Editing a nanobody against a bacterial cytoplasmic protein

The target was a bacterial cytoplasmic protein, possibly a single domain of it. The binding site lay mainly along β-strands, where aromatic and aliphatic side chains sat among acidic ones.

Target sequence: MSIHADPVKVAPQMYKALLENQRVRVLEARVKPGVTAPMHSHPGSVVYFLADSKAKFTFPDGKTEVIEAKAGHVMWFDHLAHSVEDLGTHEAHVLIIELKH

Starting nanobody: DVQLVESGGGLVQAGGSLRVSCAASGRTASNLAMGWFRQAPGKEREFVAAIDGNRGSTYYADSVKGRFTISRDSAKNTVYLQMNSLKPEDTAVYYCAASRFGWLNHPDEEERYAYWGQGTQVTVSS

A model of the two together, with the target as the first chain:
Amino acid sequence: MSIHADPVKVAPQMYKALLENQRVRVLEARVKPGVTAPMHSHPGSVVYFLADSKAKFTFPDGKTEVIEAKAGHVMWFDHLAHSVEDLGTHEAHVLIIELKH
Amino acid sequence: DVQLVESGGGLVQAGGSLRVSCAASGRTASNLAMGWFRQAPGKEREFVAAIDGNRGSTYYADSVKGRFTISRDSAKNTVYLQMNSLKPEDTAVYYCAASRFGWLNHPDEEERYAYWGQGTQVTVSS
């Protein structure tokens, strides 16, 4: 299975491109409680949490991890492929600044 | 993927000091939360120290606070563990680990780390 699935293509209702140039792509992602974004990938990215978030990531090998962050938190995500399930009571809302190289 | 190689282990007398290193290769490993764990013979692997990729905040197991210091040289993609005032109970294989993320809510939990080195032996003689 290819791990290069584009989130904007596989989940356009959840991932919107806000800006794209030769250096970066900025995505806005929204995932409602109880919804799963299907498997997709990102390059190394800066993730800015716009709302409190609790999400279950499932990786291609079937392993899972729960990520919990407060609104305003920023962190680096290494390149990855995952599906994302919102475990919170509110919509997960993040900006993802994907680095193209 | 991130590849991790530990070095600097060896034999040292109690009360002595030793520095172990973890060289990371591959992508921008300096942006990741990284940690040290150790496993003594017959025991479960246990948390020692971690450093995040955001601002370099550090975390330590109570058993090593004040004696061990974790640090990072981002230019070399290398994390260090300086171990001072060593005791025989510090004898273990020391493993370097890296997360997929620059920050971890629970850096002391080994399940939070996706990449692991092969380990380096530290032996503290009495």

Numbering runs sequentially along each chain, without an antibody scheme. The site comprised target Phe57, Phe59, Glu65 to Glu68, His73 to Phe77 and Leu80, plus Asp78 in a loop. All structures and binding effects here were computed, and only experiments could confirm them. Each design was made from, and compared with, the best so far, called the baseline.

1. G102S, in CDR3, was favored by the calculation. Binder Gly102 had formed a backbone-to-backbone hydrogen bond with target Trp76. Serine kept it, added a hydrogen bond to the Trp76 backbone and packed against that residue, while binder Phe101 gained contact with target Met75. The small hydroxyl side chain seemed well suited to an exposed strand backbone. This became the baseline.

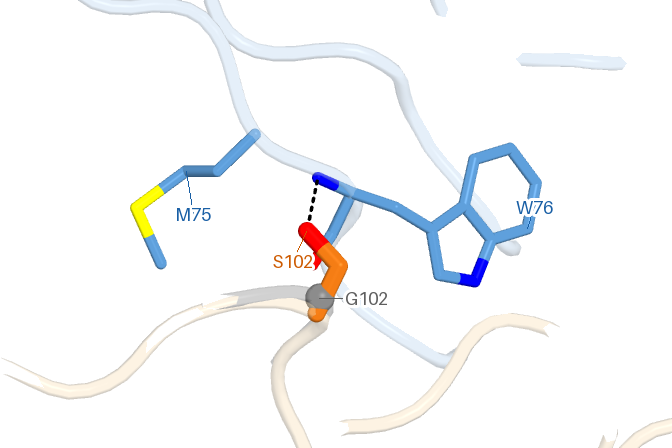
G102S beside target Met75 and Trp76, with the old side chain gray, the new one orange and target residues blue. Throughout, dashed lines are the polar contacts of just the one model drawn; only those that persist from model to model count as bonds in the text.

2. N105I with R112H, both in CDR3, ranked lower. Isoleucine still lay against target Glu68 but could not make asparagine's hydrogen bond to its backbone. Histidine, like arginine, only grazed target Glu65 and Val66. Binder Thr28 gained a hydrogen bond to target Asp78, evidently too little compensation, though neither edit could be blamed alone.

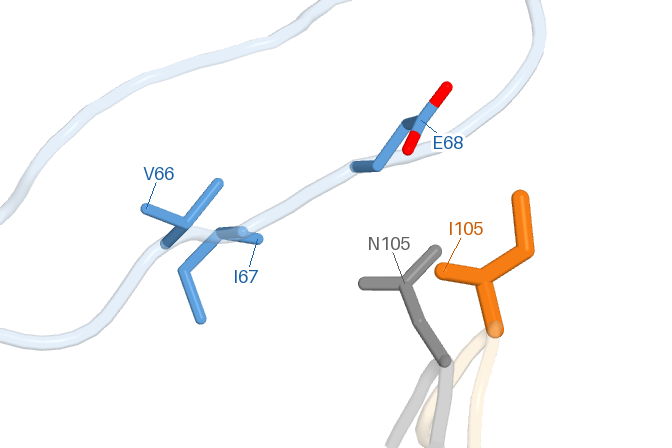
N105I near target Val66, Ile67 and Glu68.

3. S102A was strongly disfavored. The calculation could no longer place the nanobody reliably. Alanine is serine without the hydroxyl, which suggested that a side chain this close to target Trp76 needed to earn its place by hydrogen bonding.

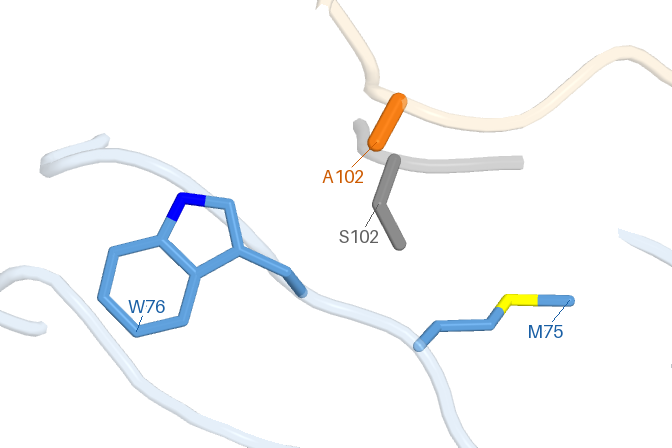
S102A beside target Met75 and Trp76.

4. With N54F, in CDR2, predicted affinity was far lower, and no dependable binding arrangement emerged. Binder Asn54 had hydrogen-bonded to the backbone of target Val74. A phenyl ring cannot do that, and its bulk may also have crowded the strand.

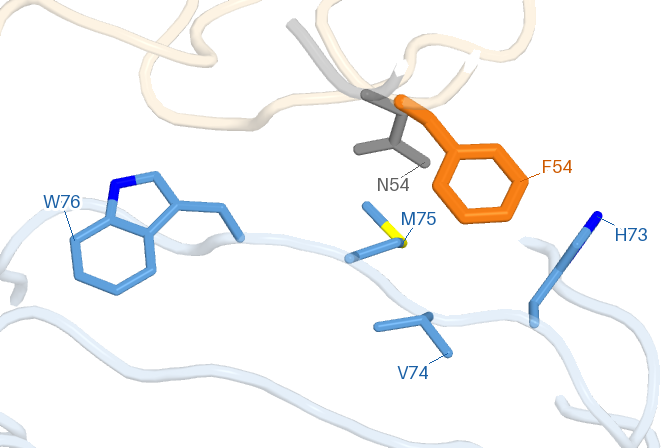
N54F near target His73, Val74, Met75 and Trp76.

5. L32I, in CDR1, was expected to hurt. Leucine had rested against target Asp78, whereas isoleucine made no lasting contact. The two are equally large and similarly hydrophobic, so shape probably mattered: isoleucine branches closer to the backbone.

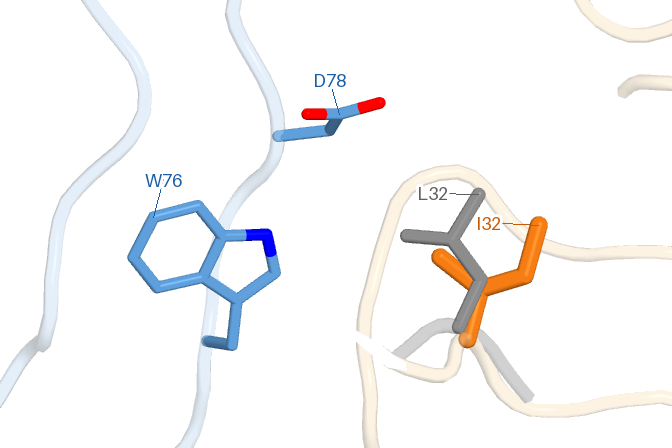
L32I near target Trp76 and Asp78.

6. L32P with R112F ranked much lower. Proline lost leucine's contact with target Asp78, phenylalanine settled against target Val66, and the pose shifted. Binder Asn31 left target Trp76, Asn54 lost its bond to target Val74, and Arg100 lost its backbone bond to Asp78 while approaching the like charge of target Lys63. New contacts, from binder Ser30 to Asp78 and binder Trp103 to target Phe77, apparently could not offset this.

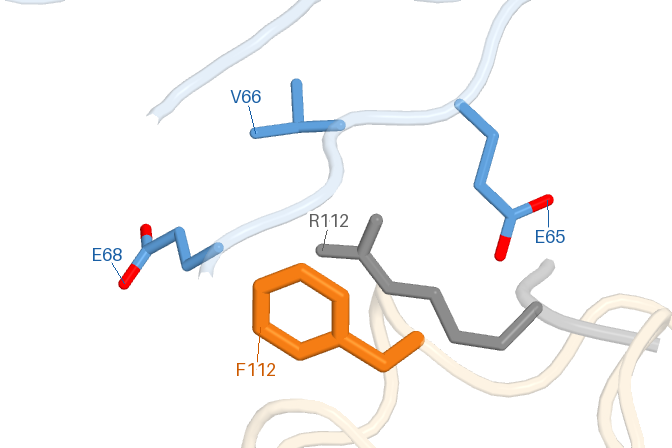
R112F near target Glu65, Val66 and Glu68.

7. N31D with S102T was expected to reduce affinity sharply, and the pose became uncertain. Both binder residues had contacted target Trp76. Aspartate brought negative charge toward an already acidic site, while threonine kept a hydroxyl but added a methyl group beside the strand. Either could have been responsible.

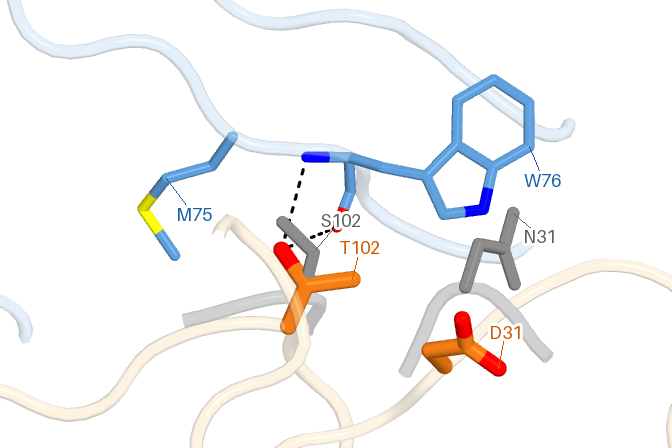
S102T and N31D with target Met75 and Trp76.

8. F101I, in CDR3, ranked far lower. The binder's ring had spanned target Phe57, Glu65, Ile67, Met75, Phe77 and Leu80, but isoleucine reached only Ile67 and Phe77. Hydrophobicity alone seemed insufficient, as this broad patch apparently needed the reach and flat face of an aromatic ring.

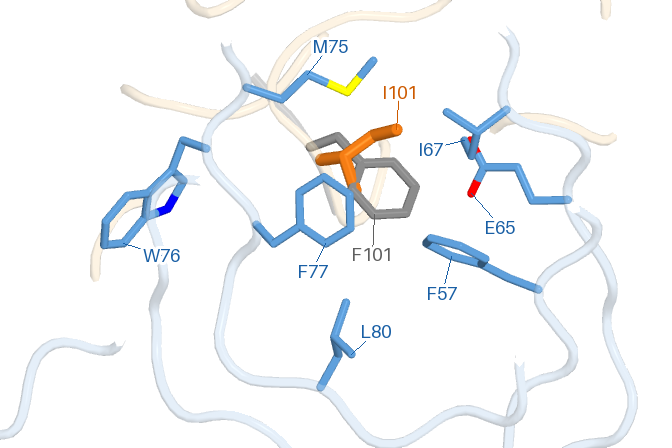
F101I among target Phe57, Glu65, Ile67, Met75, Trp76, Phe77 and Leu80.

9. The calculation heavily disfavored N31K with R100S and gave no trustworthy pose. Binder Asn31 had leaned on target Trp76, while Arg100 had packed against target Phe59 and paired its backbone with Asp78. Serine could in principle keep that pairing, but lacks arginine's length and charge. Its effect could not be separated from the lysine's.

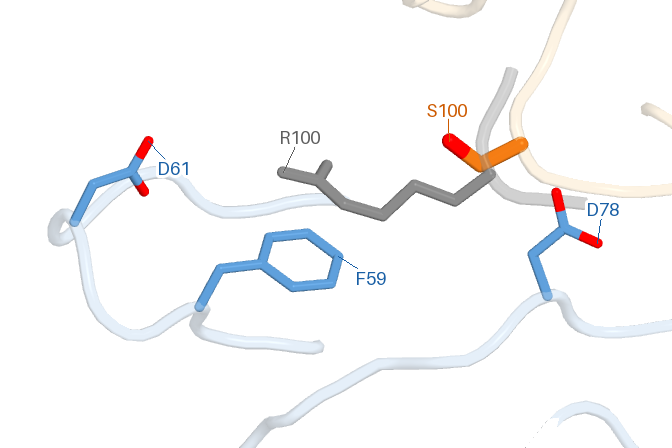
R100S near target Phe59, Asp61 and Asp78.

10. S102F was expected to hurt badly. In place of serine's hydrogen bonds to target Trp76, there was no credible interface to inspect. A large ring probably could not fit where the two backbones met.

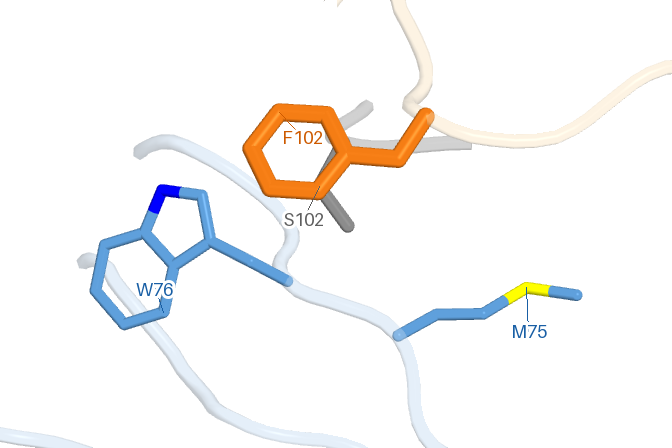
S102F beside target Met75 and Trp76.

11. F101Y with N105P had higher predicted affinity. Tyrosine kept the packing on target Phe57, Ile67, Met75 and Phe77, gave up Leu80 and formed a hydrogen bond to Glu65. Proline lost asparagine's backbone bond to target Glu68 and scarcely touched it. The contacts pointed toward tyrosine, but this pair alone could not assign the credit. Both edits entered the baseline.

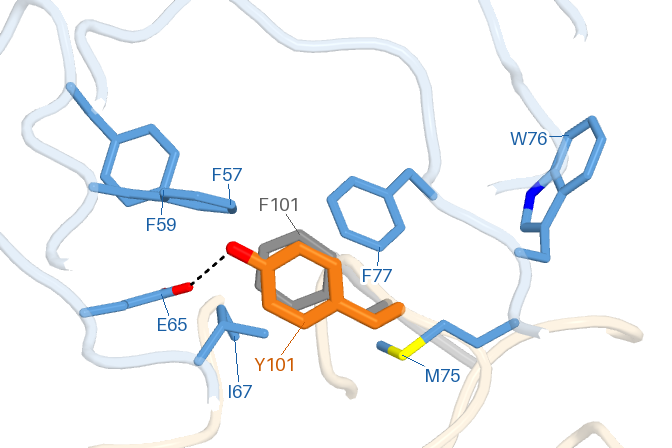
F101Y among target Phe57, Phe59, Glu65, Ile67, Met75, Trp76 and Phe77.

12. R27T, in CDR1, was expected to enhance affinity. Arginine had only brushed target Asp78, despite their opposite charges. Threonine hydrogen-bonded to it, and binder Leu32 regained its packing there. A short, well-placed polar group appeared more useful than a long, flexible cation. The edit was carried forward.

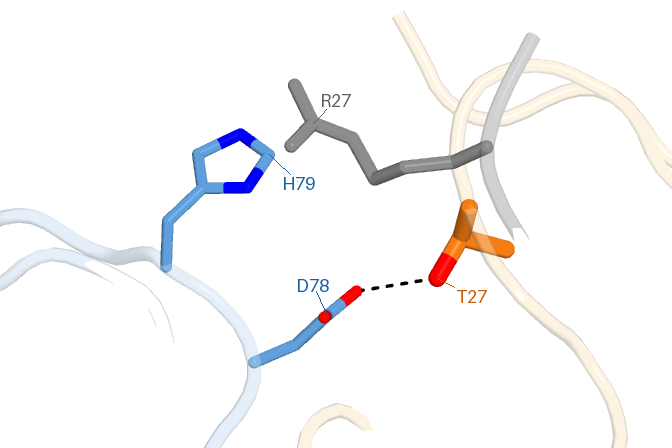
R27T near target Asp78 and His79.

13. Y101D with S102I ranked far below the new baseline, with no reliable placement on the target. Aspartate replaced the ring with a negative charge near hydrophobic residues and target Glu65. Isoleucine replaced the hydroxyl at target Trp76 with branched bulk. Each was a plausible cause.

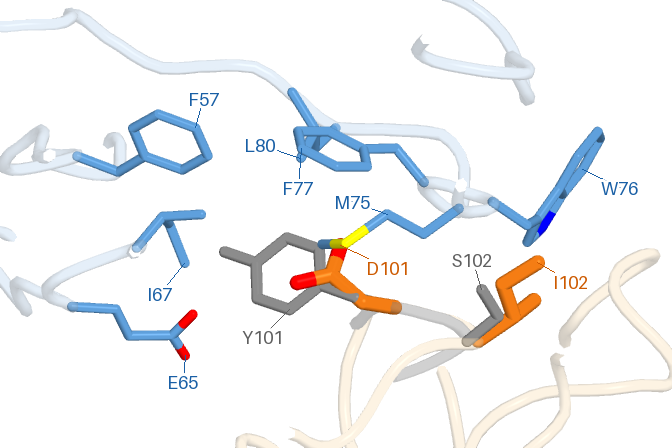
Y101D and S102I, laid onto the earlier pose, with target Phe57, Glu65, Ile67, Met75, Trp76, Phe77 and Leu80.

14. For S102V, predicted affinity was much lower and the binding mode unresolved. Valine offered the backbone of target Trp76 no side-chain hydrogen bond and took more room than serine, consistent with a tight, polar position.

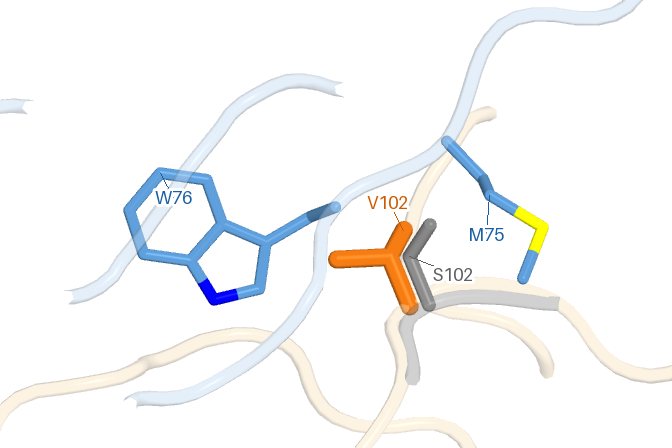
S102V, laid onto the earlier pose, beside target Met75 and Trp76.

15. Y101F was disfavored by the calculation. Phenylalanine kept the hydrophobic packing and recovered target Leu80, but lost the hydrogen bond to target Glu65. Because binder Pro105 stayed in place, this reversal isolated the value of the tyrosine hydroxyl. Proline's own contribution remained unknown.

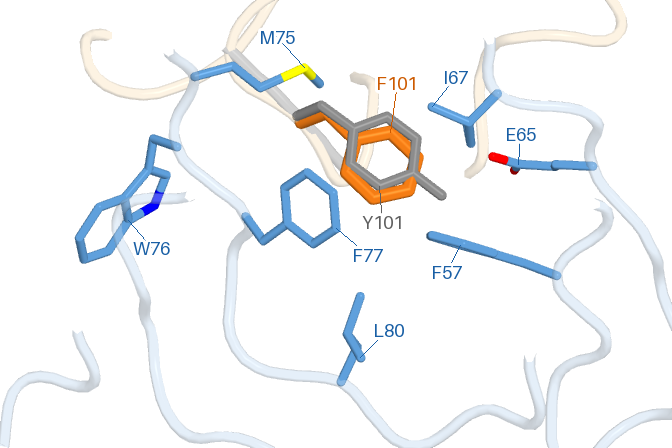
Y101F among target Phe57, Glu65, Ile67, Met75, Trp76, Phe77 and Leu80.

16. W103L with R112H was expected to reduce affinity greatly, and left no convincing pose. Binder Trp103 had covered target His73 and Met75. In this baseline, Arg112 hydrogen-bonded to the backbone of target Val66 and formed a salt bridge with Glu68. Leucine offers less surface, and histidine is shorter and mostly uncharged, so both edits may have contributed.

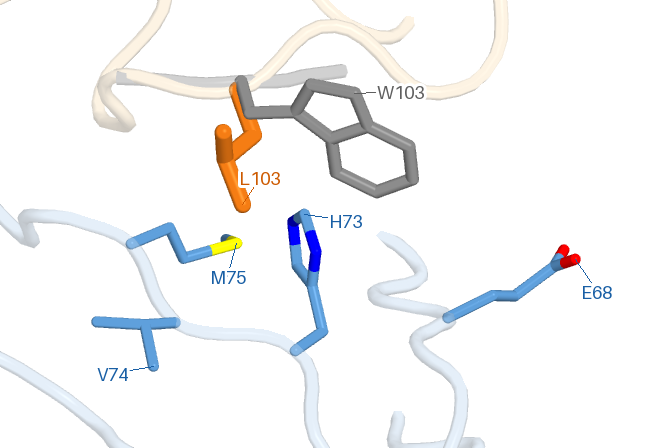
W103L, laid onto the earlier pose, near target Glu68, His73, Val74 and Met75.

17. N54G ranked lower. The hydrogen bond to the backbone of target Val74 vanished, and binder Trp103 lost its contact with target Met75. Glycine cost less than phenylalanine had in design 4, which would fit both losing the bond but only the ring adding crowding.

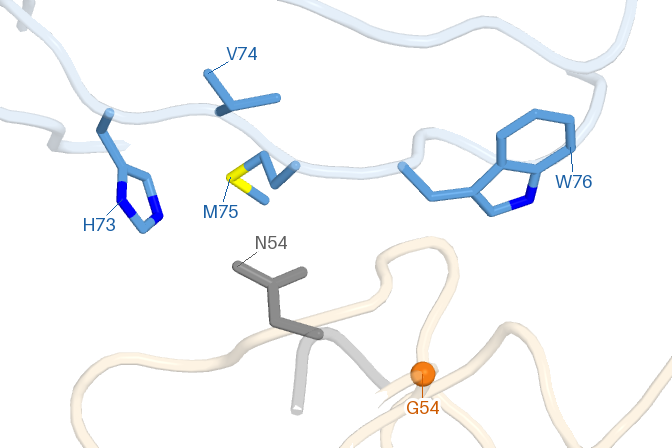
N54G near target His73, Val74, Met75 and Trp76.

18. S102G was strongly disfavored. Glycine preserved the backbone pairing with target Trp76 but lost serine's additional hydrogen bond and packing, and binder Arg112 lost its bond to target Val66. Serine therefore seemed to help steady the wider loop.

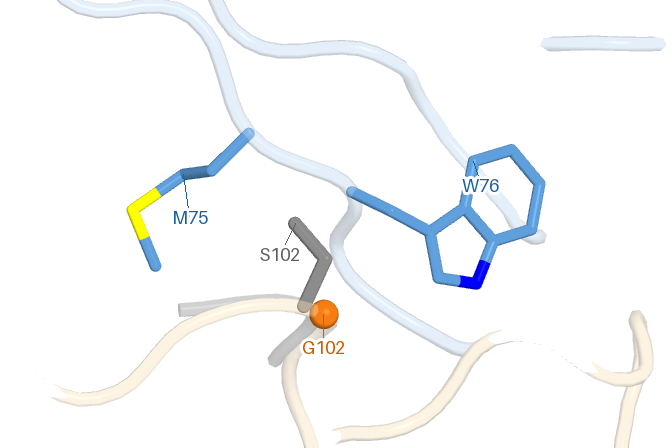
S102G beside target Met75 and Trp76.

The best overall was design 12, carrying R27T, F101Y, G102S and N105P. It ranked far above the starting nanobody, and its interface was predicted with confidence.

Final sequence: DVQLVESGGGLVQAGGSLRVSCAASGTTASNLAMGWFRQAPGKEREFVAAIDGNRGSTYYADSVKGRFTISRDSAKNTVYLQMNSLKPEDTAVYYCAASRYSWLPHPDEEERYAYWGQGTQVTVSS

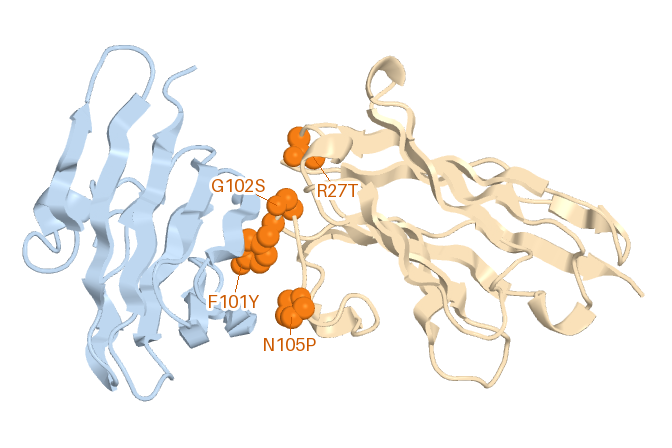
The final complex, with the target pale blue, the binder pale orange and side chains that differ from the start as orange spheres.

The predictions favored an interface centered on binder residues 100 to 103. Position 102 needed serine, small enough to sit against target Trp76 and able to hydrogen-bond to its backbone. Position 101 needed an aromatic ring over target Phe57, Ile67, Met75 and Phe77, preferably tyrosine to reach Glu65. Binder Arg100 packed on target Phe59, paired its backbone with Asp78 and formed a salt bridge with Glu65, while Trp103 covered His73 and Met75.

Around that core, the calculations preferred binder Thr27 and Leu32 at target Asp78, and Asn54 at the backbone of target Val74. Binder Asn31 lay on target Trp76, and Arg112 engaged Val66 and Glu68. These last two, like Arg100 and Trp103, were changed only in paired edits, so the case for keeping them was less direct.

The predictions argued against glycine or nonpolar side chains at 102, losing the ring at 101, reshaping Leu32, and giving up the polar side chain at 54. Overall, they favored aromatic cover on the hydrophobic patch, held in position by short polar groups that reached the target's backbone and acidic residues.